User: The target is the sporulation initiation phosphotransferase B C-terminal domain-containing protein from Aeribacillus, possibly just one domain of it, and the binder is a 73-residue minibinder.

Target sequence: MADQRERWSIVDALSHSRHDWMNKLQLIKGHLSLKKYDRVKEIIDEIVVDAKQESKLCNLNMPSFAELLLTYNWKGHLLILDYEVLGEAMDCSSLDEEMFHFTTDLFQILNQNIDKKQENHITVTLELFKTENNVRFFYDFNGILTDDKTLLTFLKQYQSDAITIQQIHFDTYEFTLMVSKS

Starting binder: MEEIKELYREYYPRLEISLEGGIIYAELSSNYGTAKRTVEVKPGESEDDISTKSLLGIRRAIREAKRRKRAAQ

Modelled complex:
């Protein structure tokens, strides 16, 4: 029974992935027909960079966290996700569950407290310091918060032995959070 | 500052960051223009505080660059 549900979920994931790269191909075809060849090269280069970024995310031994980020935009959320992985891949398995739970809760609160009439973006950036065996996570929001009370209370009250959360900058239109190992 | 700059230049090769006259300058050039952001450093701030402000400058510049890219699509 569970295997059939998981196999159906795999087919749905493959369908979303196909839709994404089909959209990129249509963009390329459009610029080709307009003879914008420099733009075509840029689009292809961006696709290659994005593929390498996805591979790096998947090579951190953070399966729950990676799945959350990889599938987030397919689920019709108001919040639009982008991610970046900087540095050499390293084993981050000790942080998988904590970062999954924190990020899930953060994104749920954001989706309930952002303005529906404009785009709201969040970028999750991983800084990998392999030599020091250290990693940092940045959450950069750009949009409009309709109410910041729930979010600020959540951030202030979040308690973890594994991570420390710092508000680097915070206002109604943008914020930056830094999450590091305790 | 140089180690952080090198980390970010892996993905953002035209990122520049400097501290002059008590102001951190973060600049990211791309095919969609140049995103510039500044952060003030107060007298007496620690090296740790300056490092944090440098990261804020970088994050702000990247955020603006992404906004410009989205607007161009």
């Amino acid at each position: 029974m569970a295997d059939q549900r998981e196999r159906w979920s795999i087919v749905d994931a493959l369908s979303h992935s196909r839709h994404d790269w089909m959209n990129k191909l249509q963009l390329i075809k459009g610029h080709l027909s307009l003879k914008k060849y420099d733009r075509v090269k840029e689009i292809i280069d961006e696709i290659v960079v994005d593929a390498k970024q996805e591979s790096k995310l998947c090579n951190l031994n953070m399966p729950s966290f990676a799945e959350l980020l990889l599938t987030y935009n397919w689920k019709g959320h108001l919040l639009i996700l982008d991610y970046e992985v900087l540095g050499e891949a390293m084993d981050c398995s000790s942080l998988d569950e904590e970062m999954f739970h924190f990020t899930t809760d953060l994104f749920q609160i954001l989706n309930q407290n952002i303005d529906k009439k404009q785009e709201n973006h969040i970028t999750v950036t991983l800084e990998l310091f392999k030599t020091e065996n250290n990693v940092r996570f940045f959450y950069d929001f750009n949009g409009i918060l309709t109410d910041d009370k729930t979010l600020l209370t959540f951030l202030k009250q979040y308690q973890s032995d594994a991570i420390t959360i710092q508000q680097i900058h915070f206002d109604t239109y943008e914020f930056t959070l830094m999450v590091s190992k305790s | 500052m140089e180690e952080i700059k090198e980390l970010y230049r892996e993905y953002y090769p035209r990122l520049e960051i400097s501290l002059e006259g008590g102001i951190i300058y973060a600049e990211l050039s791309s095919n969609y223009g140049t995103a510039k952001r500044t952060v003030e450093v107060k007298p007496g701030e620690s090296e740790d505080d300056i490092s944090t402000k440098s990261l804020l400058g970088i994050r702000r510049a990247i955020r603006e660059a992404k906004r410009r890219k989205r607007a161009a699509q």

What is the site like?

Reply: It spans strands and neighbouring helices of the target. The strands mix hydrophobic residues, such as Leu86 and Phe138, with acidic ones, such as Glu84, Glu127 and Asp140, while the helices contribute Arg39, Glu46 and Lys56. The binder meets this surface with its two helices and some loop residues. All structures and binding outcomes here are computed, with no measurements behind them.

User: Each candidate is compared with the incumbent, the best design so far, which begins as the starting binder. True or false: the Tyr12Leu candidate binds less tightly than the incumbent.

Reply: True, it is predicted to bind far less tightly. The binder's Tyr12, in a loop just past the first helix, lies against target Glu84 and hydrogen-bonds to it. Leucine has no hydroxyl to offer and makes no lasting contact. Binder Tyr11 picks up a hydrogen bond to Glu84, but both it and Tyr8 lose some packing, suggesting that Tyr12 also helps seat its neighbours.

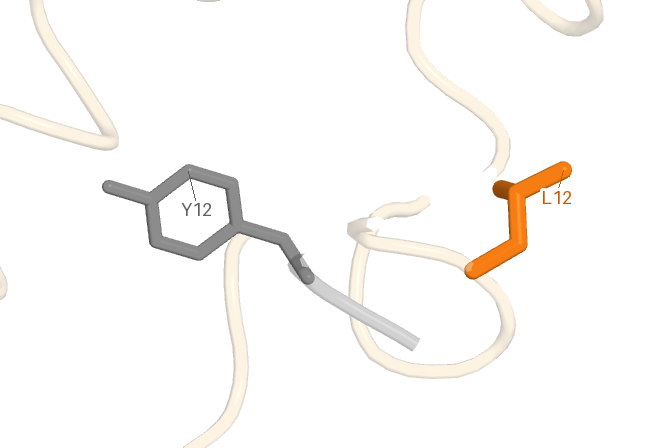
Tyr12Leu, with the old side chain gray and the new one orange; target residues, blue in these close-ups, are too distant to be drawn here. The close-ups each come from a single predicted structure, whose polar contacts are dashed; some don't hold up in repeat predictions, and the text doesn't count them.

User: How does Tyr12Arg look for binding?

Reply: Very poor; predicted binding deteriorates sharply. Arginine could in principle pair with target Glu84, but the candidate cannot be placed on the target with confidence, so its contacts are uncertain. A complementary charge seems no substitute for tyrosine's ring and hydroxyl.

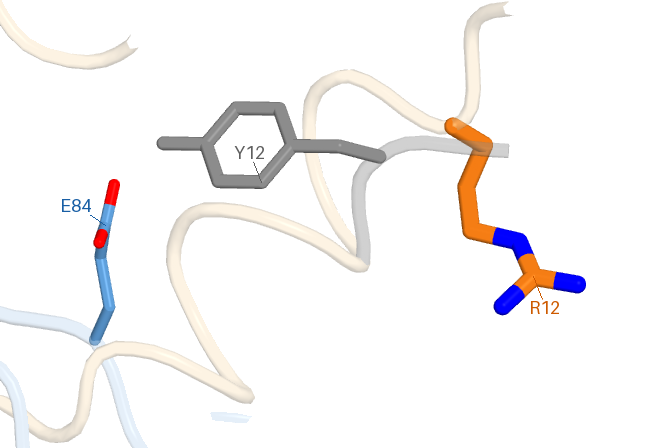
Tyr12Arg laid onto the earlier design's pose, beside target Glu84.

User: Is complex formation favoured or disfavoured by Arg70Asn?

Reply: Disfavoured, in the prediction. Late in the binder's second helix, Arg70 rests against target His121 and hydrogen-bonds to it. The shorter asparagine bonds to target Arg39 instead, while binder Leu56 and Arg63 lose some of their contacts. Arginine's reach may help hold this helix against the strands.

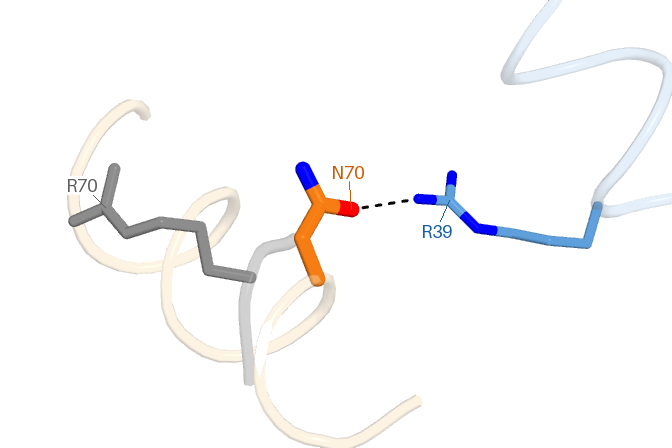
Arg70Asn with target Arg39, the old binder laid onto the new pose.

User: Is the Leu7Phe candidate worth synthesizing if my goal is tighter binding?

Reply: Probably not; predicted binding looks unchanged. Leu7, in the binder's first helix, nestles against target Leu86, Glu127 and Phe129. Phenylalanine keeps those partners and adds Gly87, whose backbone also gains a hydrogen bond from binder Tyr11, though Tyr11 slips off target Gln53. The ring fits without evident benefit, so the starting binder remains the incumbent.

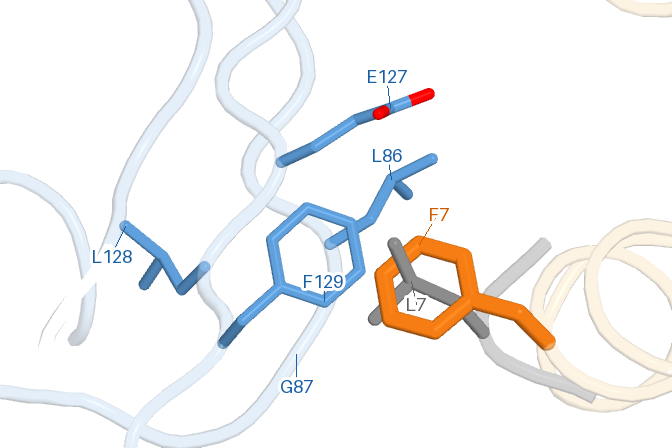
Leu7Phe with target Leu86, Gly87, Glu127, Leu128 and Phe129.

User: Judge the Ala65Leu candidate: does binding drop?

Reply: No, it is predicted to climb, and this becomes the incumbent. Neither alanine nor leucine at this position in the second helix keeps in touch with the target. Elsewhere, binder Tyr32 settles against target Glu46 and binder Lys66 against Glu84, while binder Lys69 loses its salt bridge to Glu46. Leucine may firm up the binder's own fold, but the contacts don't establish that.

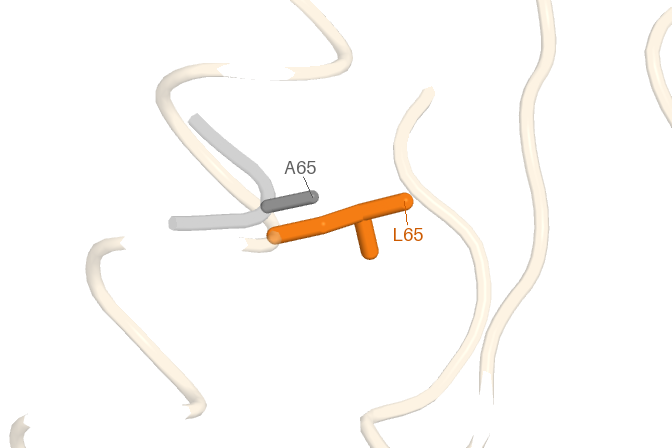
Ala65Leu, with no target residue near enough to draw.

User: True or false: adding Leu55Val makes the design bind less tightly than the incumbent.

Reply: False; it is predicted to bind more tightly, so the incumbent now carries Leu55Val/Ala65Leu. In the binder's second helix, valine touches target Phe138 just as leucine does. Binder Lys69 regains its salt bridge to Glu46 and Tyr11 bonds to target Gln53, although binder Glu10 and Tyr32 lose hydrogen bonds. A more compact hydrophobic side chain may let the helix sit more comfortably on the strands.

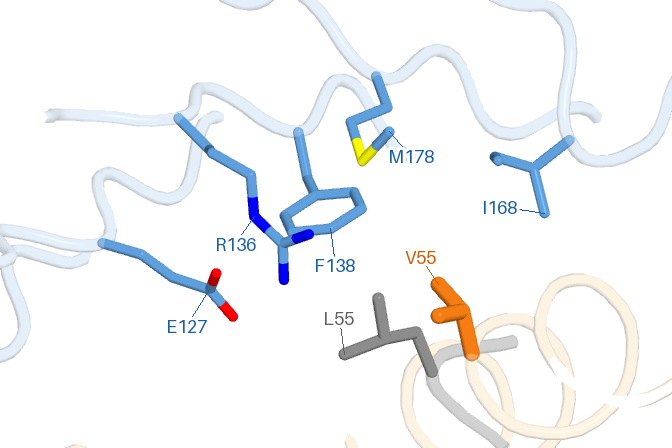
Leu55Val with target Glu127, Arg136, Phe138, Ile168 and Met178.

User: How does Asp49Asn look for binding?

Reply: Poor; computed binding deteriorates. This position in the binder's second helix has no persistent target partner with either residue. Binder Tyr11 switches its hydrogen bond from target Gln53 to Lys56, and binder Arg59 pulls away from Phe138 and Thr176. Aspartate often stabilizes the beginning of a helix, which could matter here, but the contacts give no direct explanation.

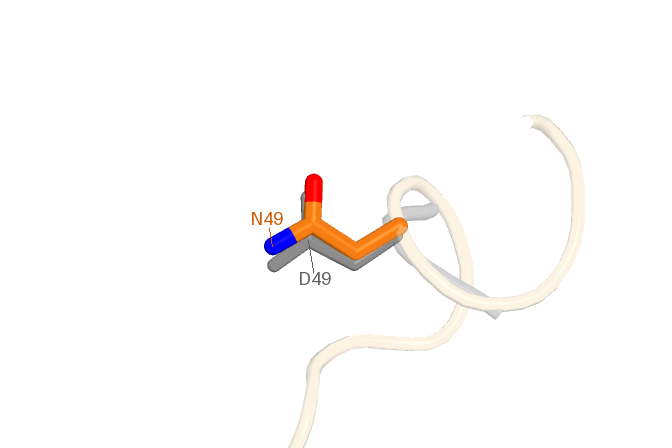
Asp49Asn, the old binder laid onto the new pose, with no target residue in drawing range.

User: Is complex formation favoured or disfavoured by Thr52Asn?

Reply: Neither; it is predicted to be about the same, so threonine stays. Thr52, in the binder's second helix, leans on target Ile168. Asparagine keeps that contact, and its amide adds a hydrogen bond to target Arg136. Binder Arg59 and Lys69 lose some packing, which may cancel the gain.

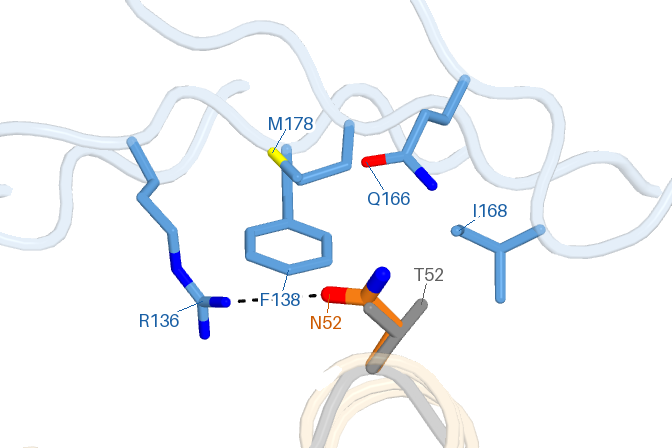
Thr52Asn with target Arg136, Phe138, Gln166, Ile168 and Met178, the old binder laid onto the new pose.

User: On the Leu55Val/Ala65Leu incumbent, is Leu7Phe worth synthesizing for tighter binding?

Reply: No, it is predicted to bind much worse. The ring again touches target Leu86, Gly87 and Phe129, but now misses Glu127, which leucine reaches. Binder Arg59 gains a salt bridge to Glu84, while binder Arg60 loses its own to Glu174, and some second-helix packing goes too. Since the same edit is neutral on the starting binder, room for this extra bulk seems to depend on the rest of the design.

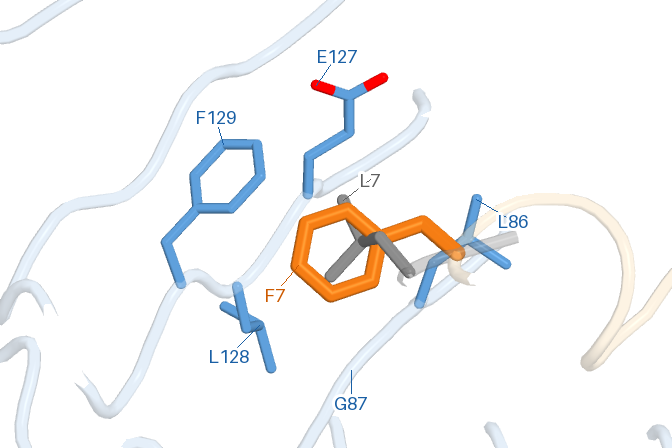
Leu7Phe on the Leu55Val/Ala65Leu design, with target Leu86, Gly87, Glu127, Leu128 and Phe129.

User: Judge the Arg59Leu candidate: does binding drop?

Reply: No, predicted binding climbs, making Leu55Val/Arg59Leu/Ala65Leu the incumbent. Arg59, midway along the binder's second helix, forms a salt bridge with target Asp140, hydrogen-bonds to Thr125, and lies across both as well as Phe138 and Thr176. Leucine keeps only the packing with Thr125 and Phe138. Binder Tyr8 now reaches Thr125 too, while binder Ile4 leaves Phe129. Leucine plausibly covers this patch without the cost of stripping water from a charged group.

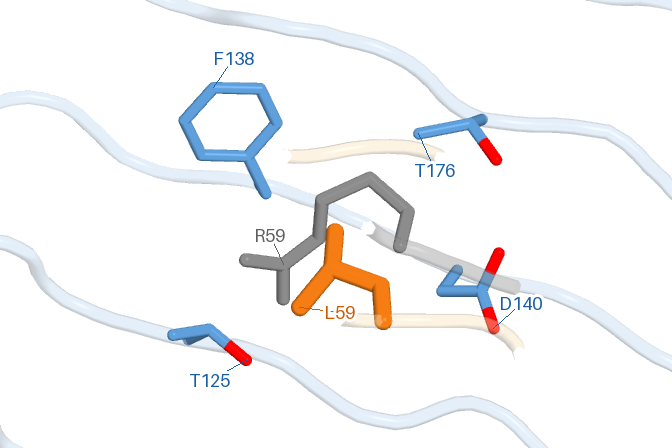
Arg59Leu with target Thr125, Phe138, Asp140 and Thr176.

User: True or false: the Glu10His candidate binds less tightly than the incumbent.

Reply: False; predicted binding is roughly equal, and the edit is not kept. Glu10, in the binder's first helix, forms a salt bridge with target Lys56 and a hydrogen bond with the Gly87 backbone. Histidine holds on to neither. Binder Tyr11 takes up a bond to Gly87 and Leu59 reaches Asp140, perhaps compensating, though Tyr8 and Tyr11 shed some packing.

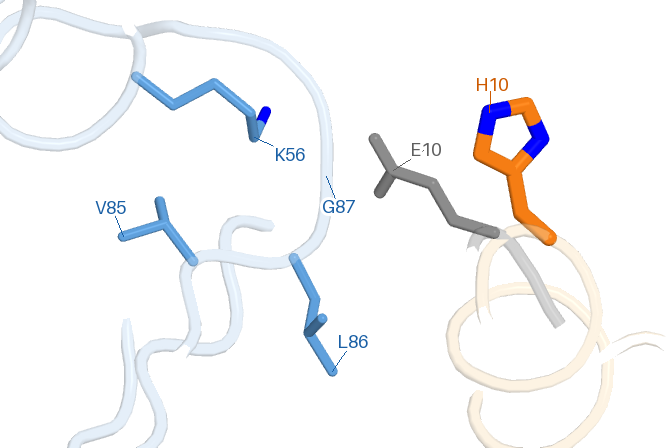
Glu10His with target Lys56, Val85, Leu86 and Gly87.

User: How does Val55Phe look for binding?

Reply: Poor; modelled binding deteriorates. The binder's valine touches only target Phe138, whereas phenylalanine also presses against Glu127 and Arg136, and binder Tyr8 loses Thr125. The ring probably crowds those charged residues. Valine beats leucine here and phenylalanine falls behind valine, which suggests a preference for a compact side chain.

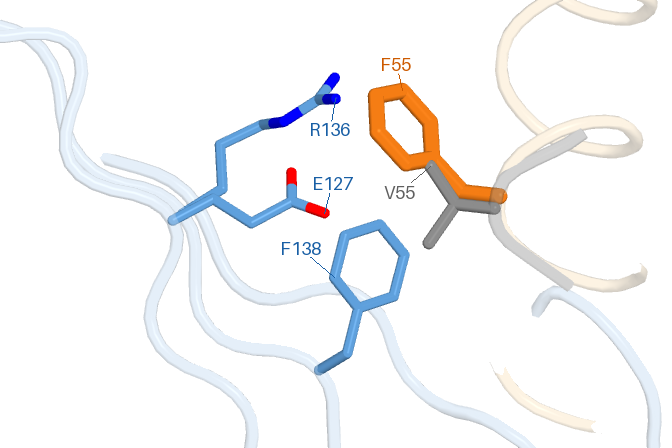
Val55Phe with target Glu127, Arg136 and Phe138.

User: Is complex formation favoured or disfavoured by Glu10Asp?

Reply: Disfavoured, by prediction. Aspartate keeps the charge but is a carbon shorter, and engages neither target Lys56 nor Gly87. Binder Tyr11 also loses its bond to Lys56, Tyr8 leaves Thr125, and binder Asn31 leaves Glu42. Histidine gives up glutamate's contacts at no predicted cost, so their loss cannot be the whole reason. The lack of compensating contacts, or aspartate's poor fit within helices, may be the difference.

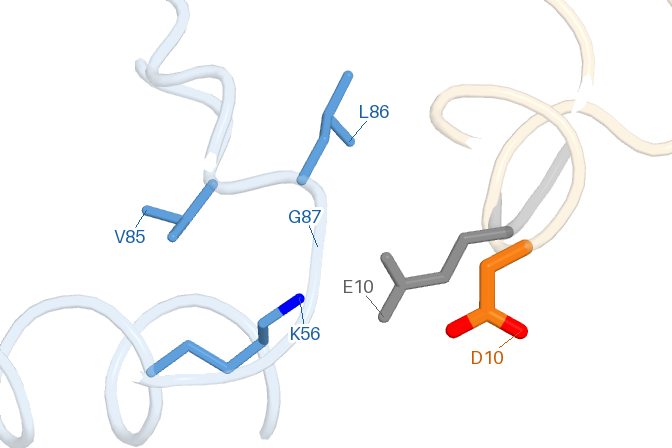
Glu10Asp with target Lys56, Val85, Leu86 and Gly87.

User: Is the Arg63Ala candidate worth synthesizing for tighter binding?

Reply: Probably not; computed binding looks unchanged, and arginine stays. From the binder's second helix, Arg63 forms salt bridges with target Asp140 and Glu174 and rests on Asn142. Alanine only grazes Asp140 and Asn142. Binder Arg60 settles closer against Glu174, while binder Lys69 loses a salt bridge to Asp50. Arg63's charge pairs may add little net strength, or Arg60 may cover for them.

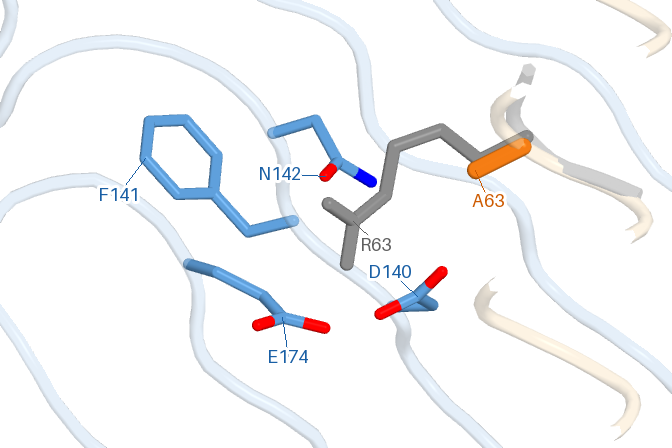
Arg63Ala with target Asp140, Phe141, Asn142 and Glu174.

User: Judge the Tyr12Val candidate: does binding drop?

Reply: Yes, predicted binding drops steeply. Valine supplies neither the binder tyrosine's hydrogen bond to target Glu84 nor its packing, and the binder adopts a different pose. With leucine and arginine also faring badly, this points to Tyr12 as an anchor for the binder's placement.

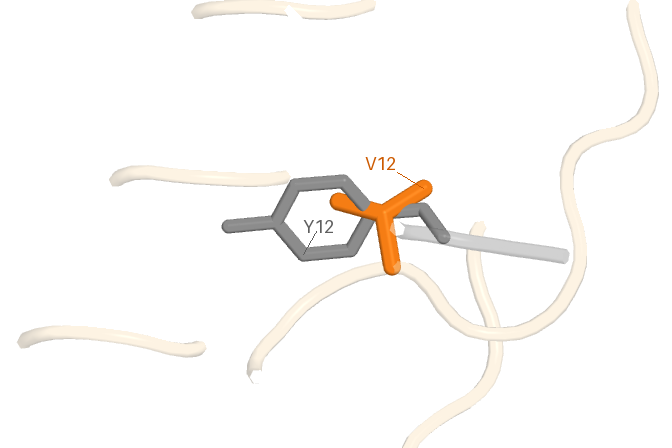
Tyr12Val, the old binder laid onto the new pose, with no target residue close enough to show.

User: True or false: the Glu3Ala candidate binds less tightly than the incumbent.

Reply: False; binding is predicted to be about equal, so the incumbent stands. Glu3, near the start of the binder's first helix, touches target Phe129 but sits near the like-charged Glu132. Alanine removes both the contact and the likely repulsion, which may offset each other.

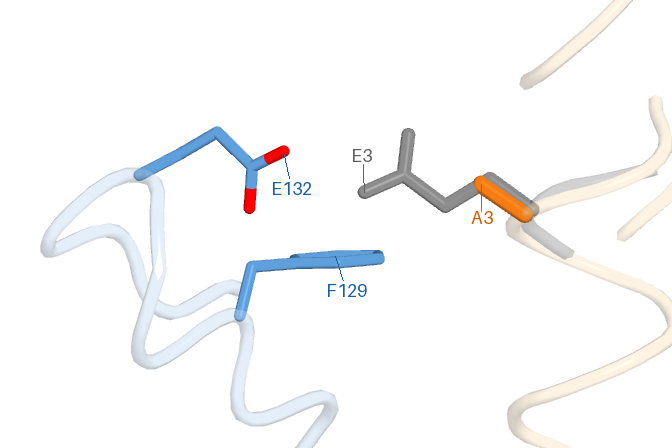
Glu3Ala with target Phe129 and Glu132.

User: Which design is best overall?

Reply: Leu55Val/Arg59Leu/Ala65Leu, which is predicted to bind far better than the start and has a confidently modelled interface.

Final binder: MEEIKELYREYYPRLEISLEGGIIYAELSSNYGTAKRTVEVKPGESEDDISTKSVLGILRAIRELKRRKRAAQ

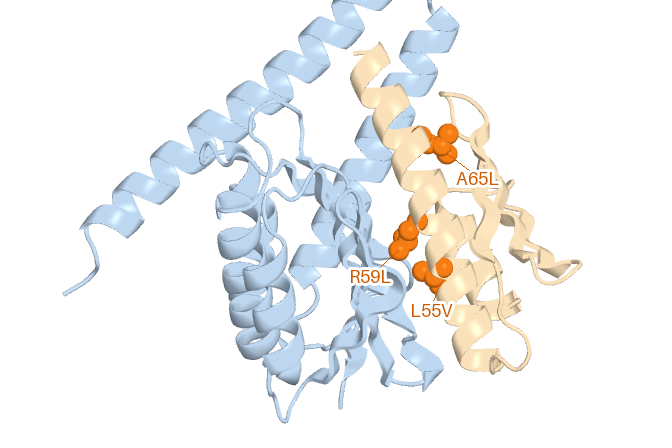
The final complex, with the target pale blue, the binder pale orange and the side chains that differ from the start as orange spheres.

User: What does this target want from a binder?

Reply: The predictions favour tyrosine at binder position 12, bonding to and covering target Glu84. Beside it, binder Leu7, Tyr8 and Tyr11 gather around target Leu86, with leucine safer than phenylalanine at 7. On the second helix, they favour modest hydrophobic side chains against target Phe138 and Thr125: valine at 55 and leucine at 59. They also prefer the long Arg70 reaching target His121, and Asp49 and Leu65, which seem to act indirectly.

Binder positions 3, 52 and 63 tolerate the edits tried, and 10 accepts glutamate or histidine. The predictions argue against replacing Tyr12, putting a bulky ring at 55, using aspartate at 10, or placing asparagine at 49 or 70. On this surface, extra contacts and salt bridges do not reliably mean tighter predicted binding.